# Side-chain replacements in an antibody Fv modelled against SirA

The starting design was an antibody Fv set mainly against a loop of SirA, a protein from Alphaproteobacteria. All structures and binding outcomes described here were computed, and none was measured.

Target sequence: MFQNFTSDFFIDITDDVCPMTFVKTKLLIEKMKSGQIIEIRLCGREPLDNVPRNLKEHGHELLCLERERGSLMPYGVHRLVVKKN

Starting design: VH: EVQLVQSGAEVKKPGASVKVSCKASGYTFTNFEMHWVRQAPGQGLEWIGYIFPTYGRATYRRKFQGRVTMTADTSTSTVYMELSSLRSEDTAVYYCARIDDGDVIKSALAYWGQGTLVTVSS VL: DVQVTQSPSSLSASVGDRVTITCRSSQSLLYSDDEDFLSWYLHKPGKAPQLLIYEASKRASGVPDRFSGSGSGTDFTLTISSLQPEDFATYYCQQVYEEPPTFGQGTKVEIK

Here is the predicted structure of the unmutated complex.
Amino acid sequence: MFQNFTSDFFIDITDDVCPMTFVKTKLLIEKMKSGQIIEIRLCGREPLDNVPRNLKEHGHELLCLERERGSLMPYGVHRLVVKKN
Amino acid sequence: EVQLVQSGAEVKKPGASVKVSCKASGYTFTNFEMHWVRQAPGQGLEWIGYIFPTYGRATYRRKFQGRVTMTADTSTSTVYMELSSLRSEDTAVYYCARIDDGDVIKSALAYWGQGTLVTVSS
Amino acid sequence: DVQVTQSPSSLSASVGDRVTITCRSSQSLLYSDDEDFLSWYLHKPGKAPQLLIYEASKRASGVPDRFSGSGSGTDFTLTISSLQPEDFATYYCQQVYEEPPTFGQGTKVEIK
């Protein structure tokens, strides 16, 4: 069962490449208030490594990172849920 | 009882477009990628791309980029694949396909439509 | 793109024979410690492909146990322990490790 989070913000970066994946996500998080939750839809070997790592390094809390249930490939679309600190 | 039912055979002239439909039932339509695969006569299976019905976002194999468009209609649980600027080498049976999903993600195409023959001839 | 190559391209066999088909990938398909993203399909003219094996060795639901998959990394094998009349078909491996997911060229299993 996927965990059910009520997210305040959503961004889909599946069409982006690093570093734009992180840049777009960081800019949206900067507009959020502390404690708010963002859901990020992303895919690909580089974004799946870089975006969660960089957000954690910027002090945010990683609540989950799960491959979407309907995705064929291991580096396919994932659901990343982050809480702004 | 996942079912994928495709539209009927099409005959087209070079330069035309074709739009093949795939109606899904027996599952939550928006939770799964819908993939498209074709087989030209005497050839093997060839992956075309997929669509995420929730956001209508699609990814296409590079050779089809610019000629293929995939769309989804969540109200009818139907995906569409449109291929434009048709050539004789686009003659093939086109299939829609979805992954298997019990309680564990299975990375393989388990459910297939019956196929749609598209014939491109002058 | 990751290439997967099947061997043989075709074979002739009799009912009851043991059939072995190989699939070799241009790069490793092993994800983490134990998930090889390689699948096997059966395809008959006029019918949709049928999934047989996923993750190299796991049998799909409803697939007879005469079908088995083995291998890891770059080298994979589909085995049919005792060929049945309904098994005369073309078999495809597919890698789904890296986009675009690619199929092997196929192995046609014909009646002798």

Binder residues are labelled heavy or light and numbered sequentially along each chain. Target L72 lay among heavy H35, I99 and L109 and light V96 and P101, while heavy E33 hydrogen-bonded to target G70, S71 and L72. The light chain covered target M73, P74 and Y75. Heavy CDR-H3 met target R67 and R69, and CDR-H2 reached target D12, D15 and R41. Each step modified the best design so far, called the template.

## Step 1: light F37M

Light F37 in CDR-L1, which rested on target P74, became methionine. The variant ranked about level with the template, which was retained. Methionine still lay against P74, and heavy I99 gained contact with target S71. A flexible nonpolar chain apparently could stand in for the ring.

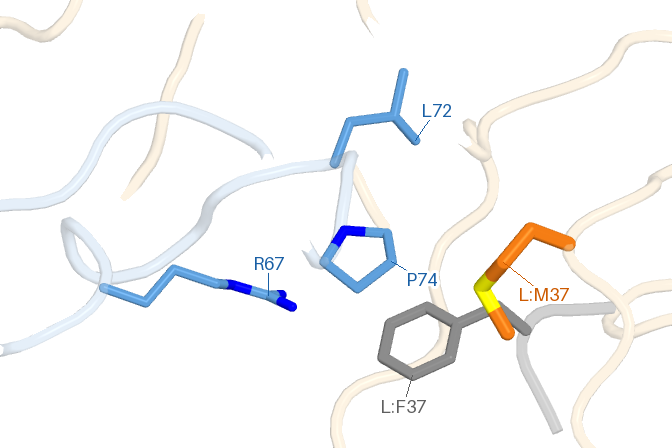
Light F37M is shown with target R67, L72 and P74 (old side chain gray, new one orange, target residues blue). Each close-up shows one of several predicted models, with close polar atoms joined by dashes; the text counts only contacts that most of the models share.

## Step 2: heavy R57K

Lysine replaced heavy R57 in CDR-H2, which formed salt bridges with target D12 and D15 and a hydrogen bond with T14. The replacement was predicted to strengthen binding and entered the template. Lysine kept only the D15 bridge. Its charge still suited this acidic patch, but the contacts did not explain the gain.

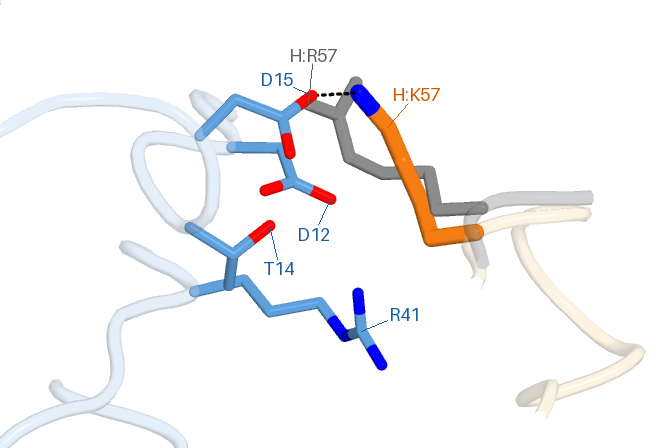
Heavy R57K is shown with target D12, T14, D15 and R41.

## Step 3: heavy D103T, heavy S107M and light P101G

Among the residues replaced, heavy D103 had no lasting target contact, heavy S107 hydrogen-bonded to target R67 and the L72 backbone, and light P101 lay against target M73. The calculation strongly disfavored the combination, and it was dropped. The variant could not be placed reliably. Loss of the serine hydroxyl or a looser CDR-L3 may have contributed, but neither was tested alone.

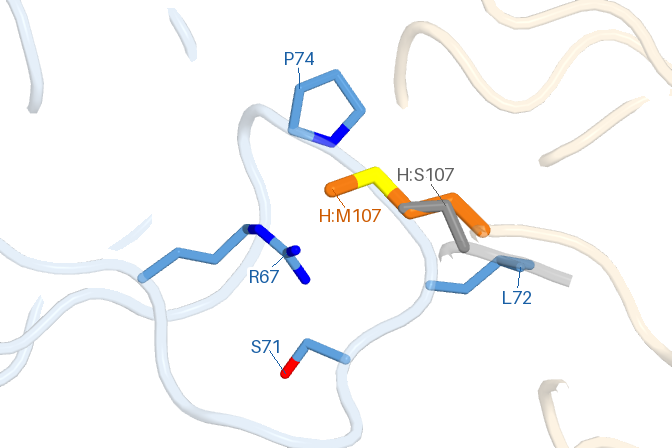
Heavy S107M is shown with target R67, S71, L72 and P74.

## Step 4: heavy F32S, D101Q and G102S

Before replacement, heavy F32 covered target G70, while heavy D101 and G102 held target R69 through a salt bridge and a backbone hydrogen bond, respectively. Predicted binding was essentially unchanged, and the template stayed. Heavy S32 only grazed G70, but Q101 hydrogen-bonded to R69 and the G70 backbone, and S102 kept the backbone bond. New polar contacts may have offset the lost packing and salt bridge.

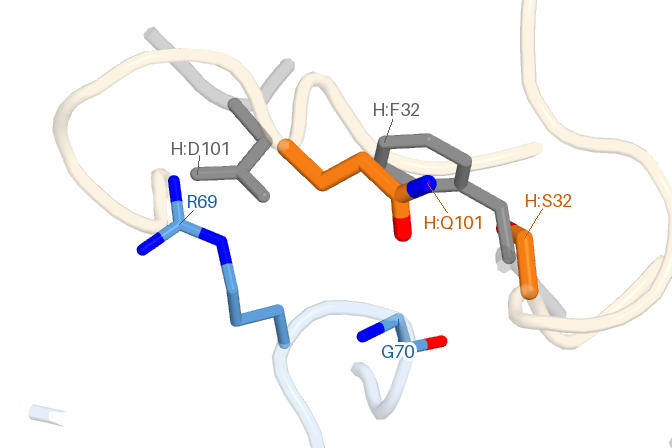
Heavy D101Q and F32S are shown with target R69 and G70.

## Step 5: heavy E33L, heavy D101Y and light F37V

This step replaced heavy E33, hydrogen-bonded along target G70 to L72, heavy D101, paired with target R69, and light F37, resting on target P74. The variant ranked far lower and was discarded. Its binding geometry was uncertain. Leucine cannot reproduce glutamate's side-chain hydrogen bonds, a plausible cost, although the other replacements could also have been responsible.

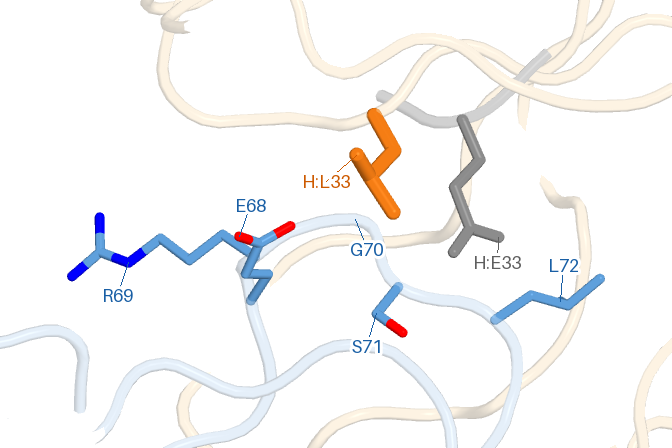
Heavy E33L is shown with target E68 through L72.

## Step 6: light E99P

Light E99 in CDR-L3, in contact with target M73, became proline. This was predicted to destabilize the complex, so the template kept glutamate. No dependable arrangement emerged, leaving the cause unclear.

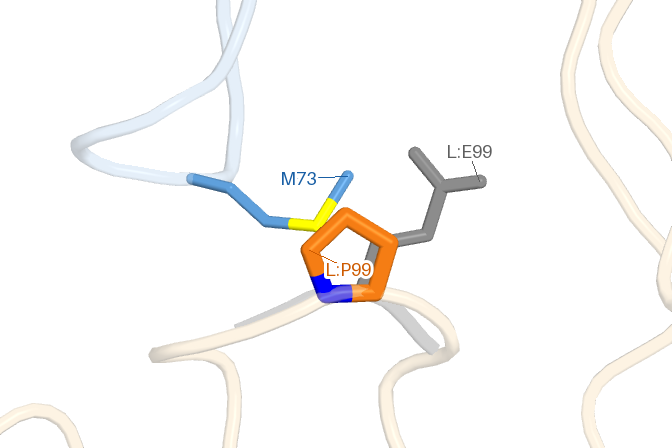
Light E99P is shown with target M73.

## Step 7: heavy K57Y

Tyrosine replaced heavy K57, the salt-bridge partner of target D15. The change was expected to reduce affinity and was not kept. The new contacts could not be assigned, but lysine and arginine had both offered this acidic patch a positive charge, which tyrosine lacks, and that probably mattered.

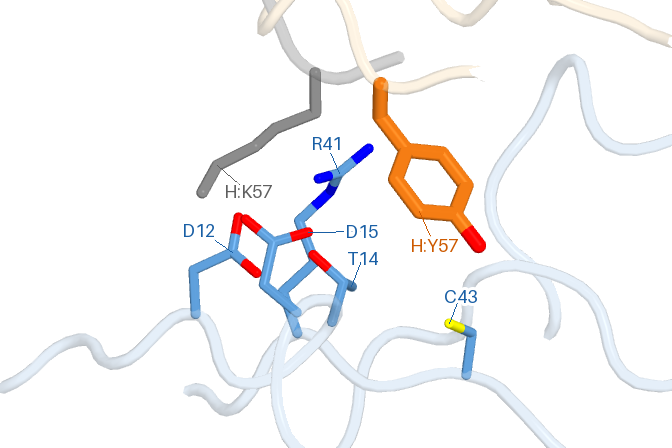
Heavy K57Y is shown with target D12, T14, D15 and R41.

## Step 8: heavy F32Q, heavy F52E and light E99P

In the template, heavy F32 touched target G70, heavy F52 touched target E68, and light E99 touched target M73. Their joint replacement ranked higher and became the template.

Heavy E52 formed a salt bridge with target R41, despite lying near the like-charged target E68. Heavy Q32 skimmed target R69 and G70, and light P99 maintained contact with M73. Elsewhere, heavy K57 gained a hydrogen bond to target T14, while the losses included the bridge from heavy D101 to R69. The new charge pair may have driven the gain, but no variant isolated it. Light E99P had been disfavored alone, so its cost was either outweighed or dependent on context.

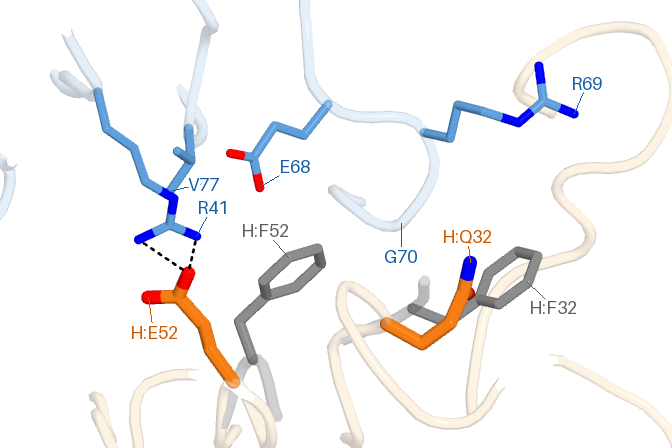
Heavy F52E and F32Q are shown with target R41, E68, R69, G70 and V77.

## Step 9: light P101A

Light P101 in CDR-L3, which lay against target M73, became alanine. The replacement was predicted to stabilize the complex and was carried forward. Alanine scarcely reached M73, but heavy Q32 and D101 settled against target G70, with D101 hydrogen-bonding to its backbone. Removing the ring may have let the target loop sit better against the heavy chain.

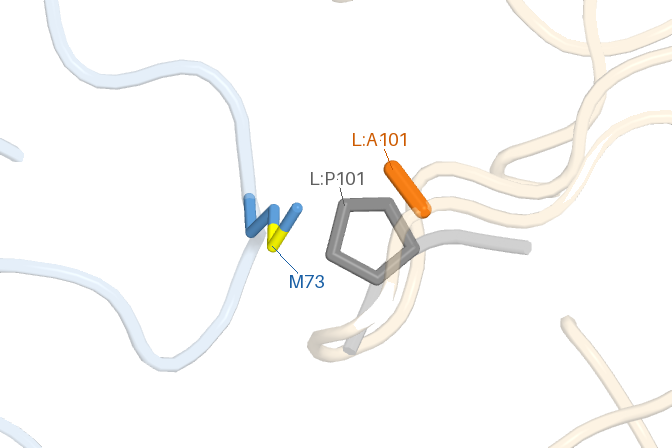
Light P101A is shown with target M73.

## Step 10: heavy Q32Y

Tyrosine replaced heavy Q32 in CDR-H1, which contacted target G70. The calculation disfavored it, and glutamine stayed. The ring covered target R69 and G70, and heavy D101 regained its R69 salt bridge. However, D101 lost its backbone-mediated hydrogen bonds with both residues, and heavy N31 traded its bond to target E68 for one to G70. The bulkier residue seemed to disturb its neighbors' polar contacts.

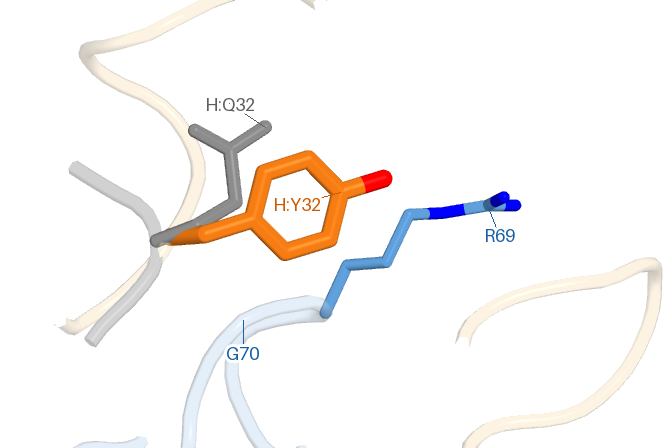
Heavy Q32Y is shown with target R69 and G70.

## Step 11: heavy N31D

Heavy N31, hydrogen-bonded to target E68, became aspartate. This was predicted to weaken binding and was set aside. Aspartate lost that bond and only brushed target G70, while heavy Q32 and D101 lost their hold on G70. Exchanging a hydrogen-bond donor for a negative charge near a glutamate was the likely cause.

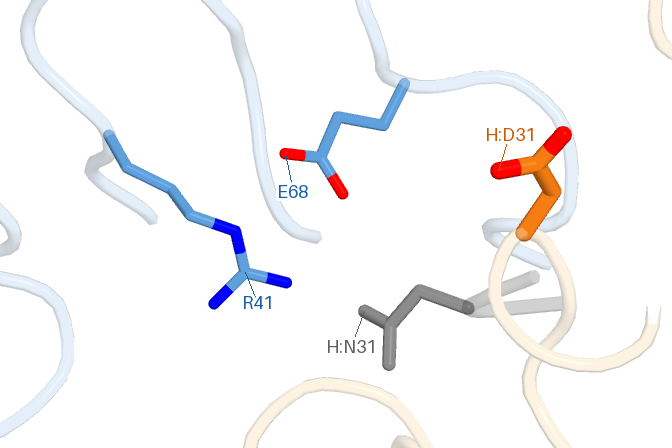
Heavy N31D is shown with target R41 and E68.

## Step 12: heavy Q32R, light Y31F and light V96A

These replacements involved heavy Q32 on target G70, light Y31 on target P74 and Y75, and light V96 on target L72. Together they were expected to reduce affinity sharply, and none was kept. Each new residue retained those partners, and arginine also met target R69, but heavy D101 lost its hydrogen bonds to R69 and G70. Repulsion between the arginines or thinner packing around L72 could have contributed.

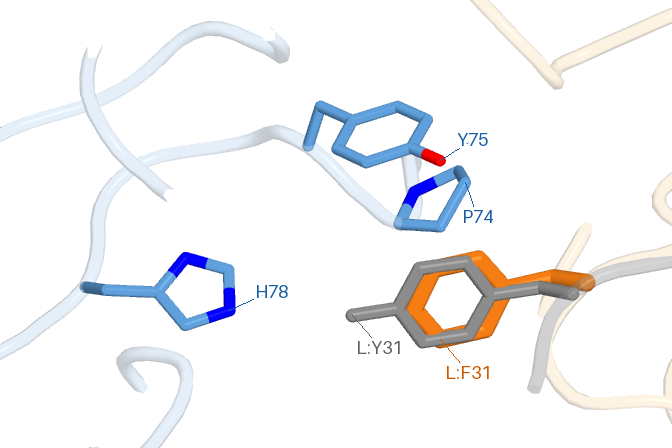
Light Y31F is shown with target P74, Y75 and H78.

## Step 13: heavy G102E

Glutamate replaced heavy G102 in CDR-H3, whose backbone hydrogen-bonded to target R69. The calculation showed no clear preference, so glycine remained. Glutamate made only glancing contact with R69, and heavy D101 shifted its packing from target G70 to R69. The added charge formed no salt bridge, perhaps explaining the lack of benefit.

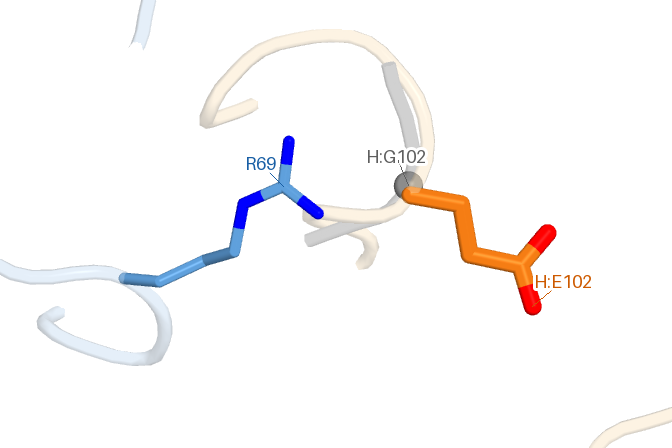
Heavy G102E is shown with target R69.

## Step 14: heavy S107G, light E98D and light P99H

Beforehand, heavy S107 hydrogen-bonded to target R67, light E98 lightly touched target R45 and M73, and light P99 rested on M73. The replacements were predicted to destabilize the complex greatly, and the template was retained. The light-chain contacts persisted, but glycine lost the R67 bond, and heavy D101 and G102 lost hydrogen bonds to target G70 and R69, respectively. This suggested a loosened CDR-H3, without establishing which replacement caused it.

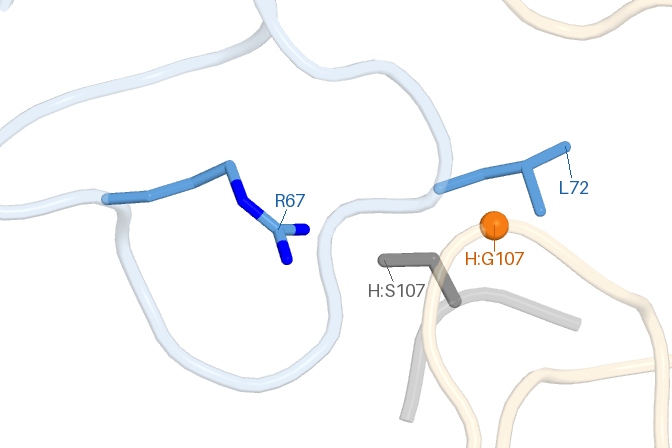
Heavy S107G is shown with target R67 and L72.

## Step 15: light F37D

Light F37, now lying against target R67 and P74, became aspartate. The variant ranked lower and was not adopted. Aspartate touched P74 but did not pair with R67, and light Y97 lost contact with P74. Given the earlier tolerance of methionine, this position appeared to prefer nonpolar bulk.

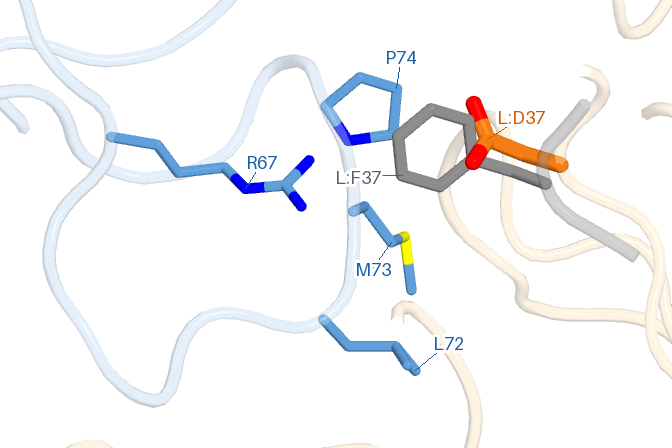
Light F37D is shown with target R67, L72, M73 and P74.

## Step 16: heavy D101G, light F37I and light V96W

The residues replaced were heavy D101, hydrogen-bonded to target R69 and G70, light F37, against target R67 and P74, and light V96, against target L72. The combination was predicted to weaken binding severely and was discarded. Its placement was unreliable. Tryptophan may have crowded L72, or glycine may have slackened CDR-H3, but the effects could not be separated.

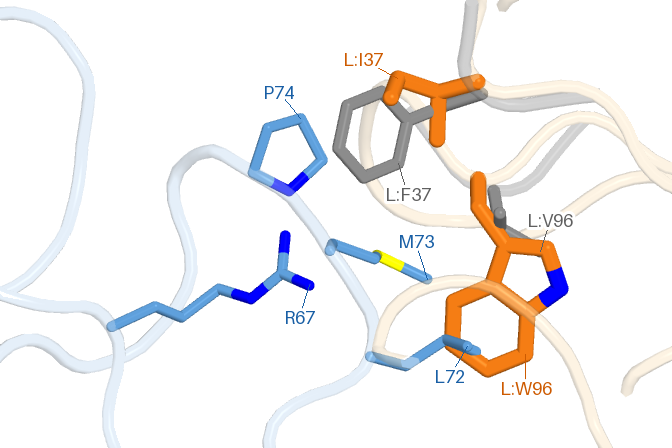
Light V96W and F37I, laid onto the template's pose, are shown with target R67, L72, M73 and P74.

## The resulting design and the target's preferences

The best design came from step 9 and carried heavy F32Q, F52E and R57K with light E99P and P101A. It ranked far higher than the start, and its interface was predicted with moderate confidence.

Final design: VH: EVQLVQSGAEVKKPGASVKVSCKASGYTFTNQEMHWVRQAPGQGLEWIGYIEPTYGKATYRRKFQGRVTMTADTSTSTVYMELSSLRSEDTAVYYCARIDDGDVIKSALAYWGQGTLVTVSS VL: DVQVTQSPSSLSASVGDRVTITCRSSQSLLYSDDEDFLSWYLHKPGKAPQLLIYEASKRASGVPDRFSGSGSGTDFTLTISSLQPEDFATYYCQQVYEPPATFGQGTKVEIK

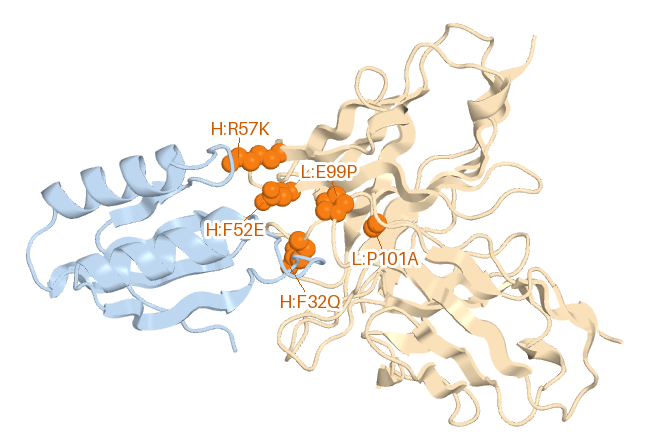
The final complex is shown with the target pale blue, the binder pale orange and side chains differing from the start as orange spheres.

The predictions favored a binder that enclosed target L72 with heavy H35, I99 and L109 and light V96, and covered target P74 and Y75 with the rings of light Y31 and Y97. Light position 37 suited phenylalanine or methionine, and alanine was preferred to proline at light 101.

Along target R67 to S71, the favored design used polar groups: heavy N31, Q32, E33, D101 and S107, plus the G102 backbone. Evidence for E33, D101 and S107 came only from contacts and combined replacements, one of which tolerated glutamine at heavy 101. In CDR-H2, the calculation favored lysine at heavy 57 facing target D15 and, less certainly, glutamate at heavy 52 facing target R41.

The predictions argued against aspartate at heavy 31 or light 37 and tyrosine at heavy 32 or 57. Several disfavored variants also lost the hydrogen bond from heavy D101 to the target G70 backbone, suggesting that it is worth preserving when other positions change.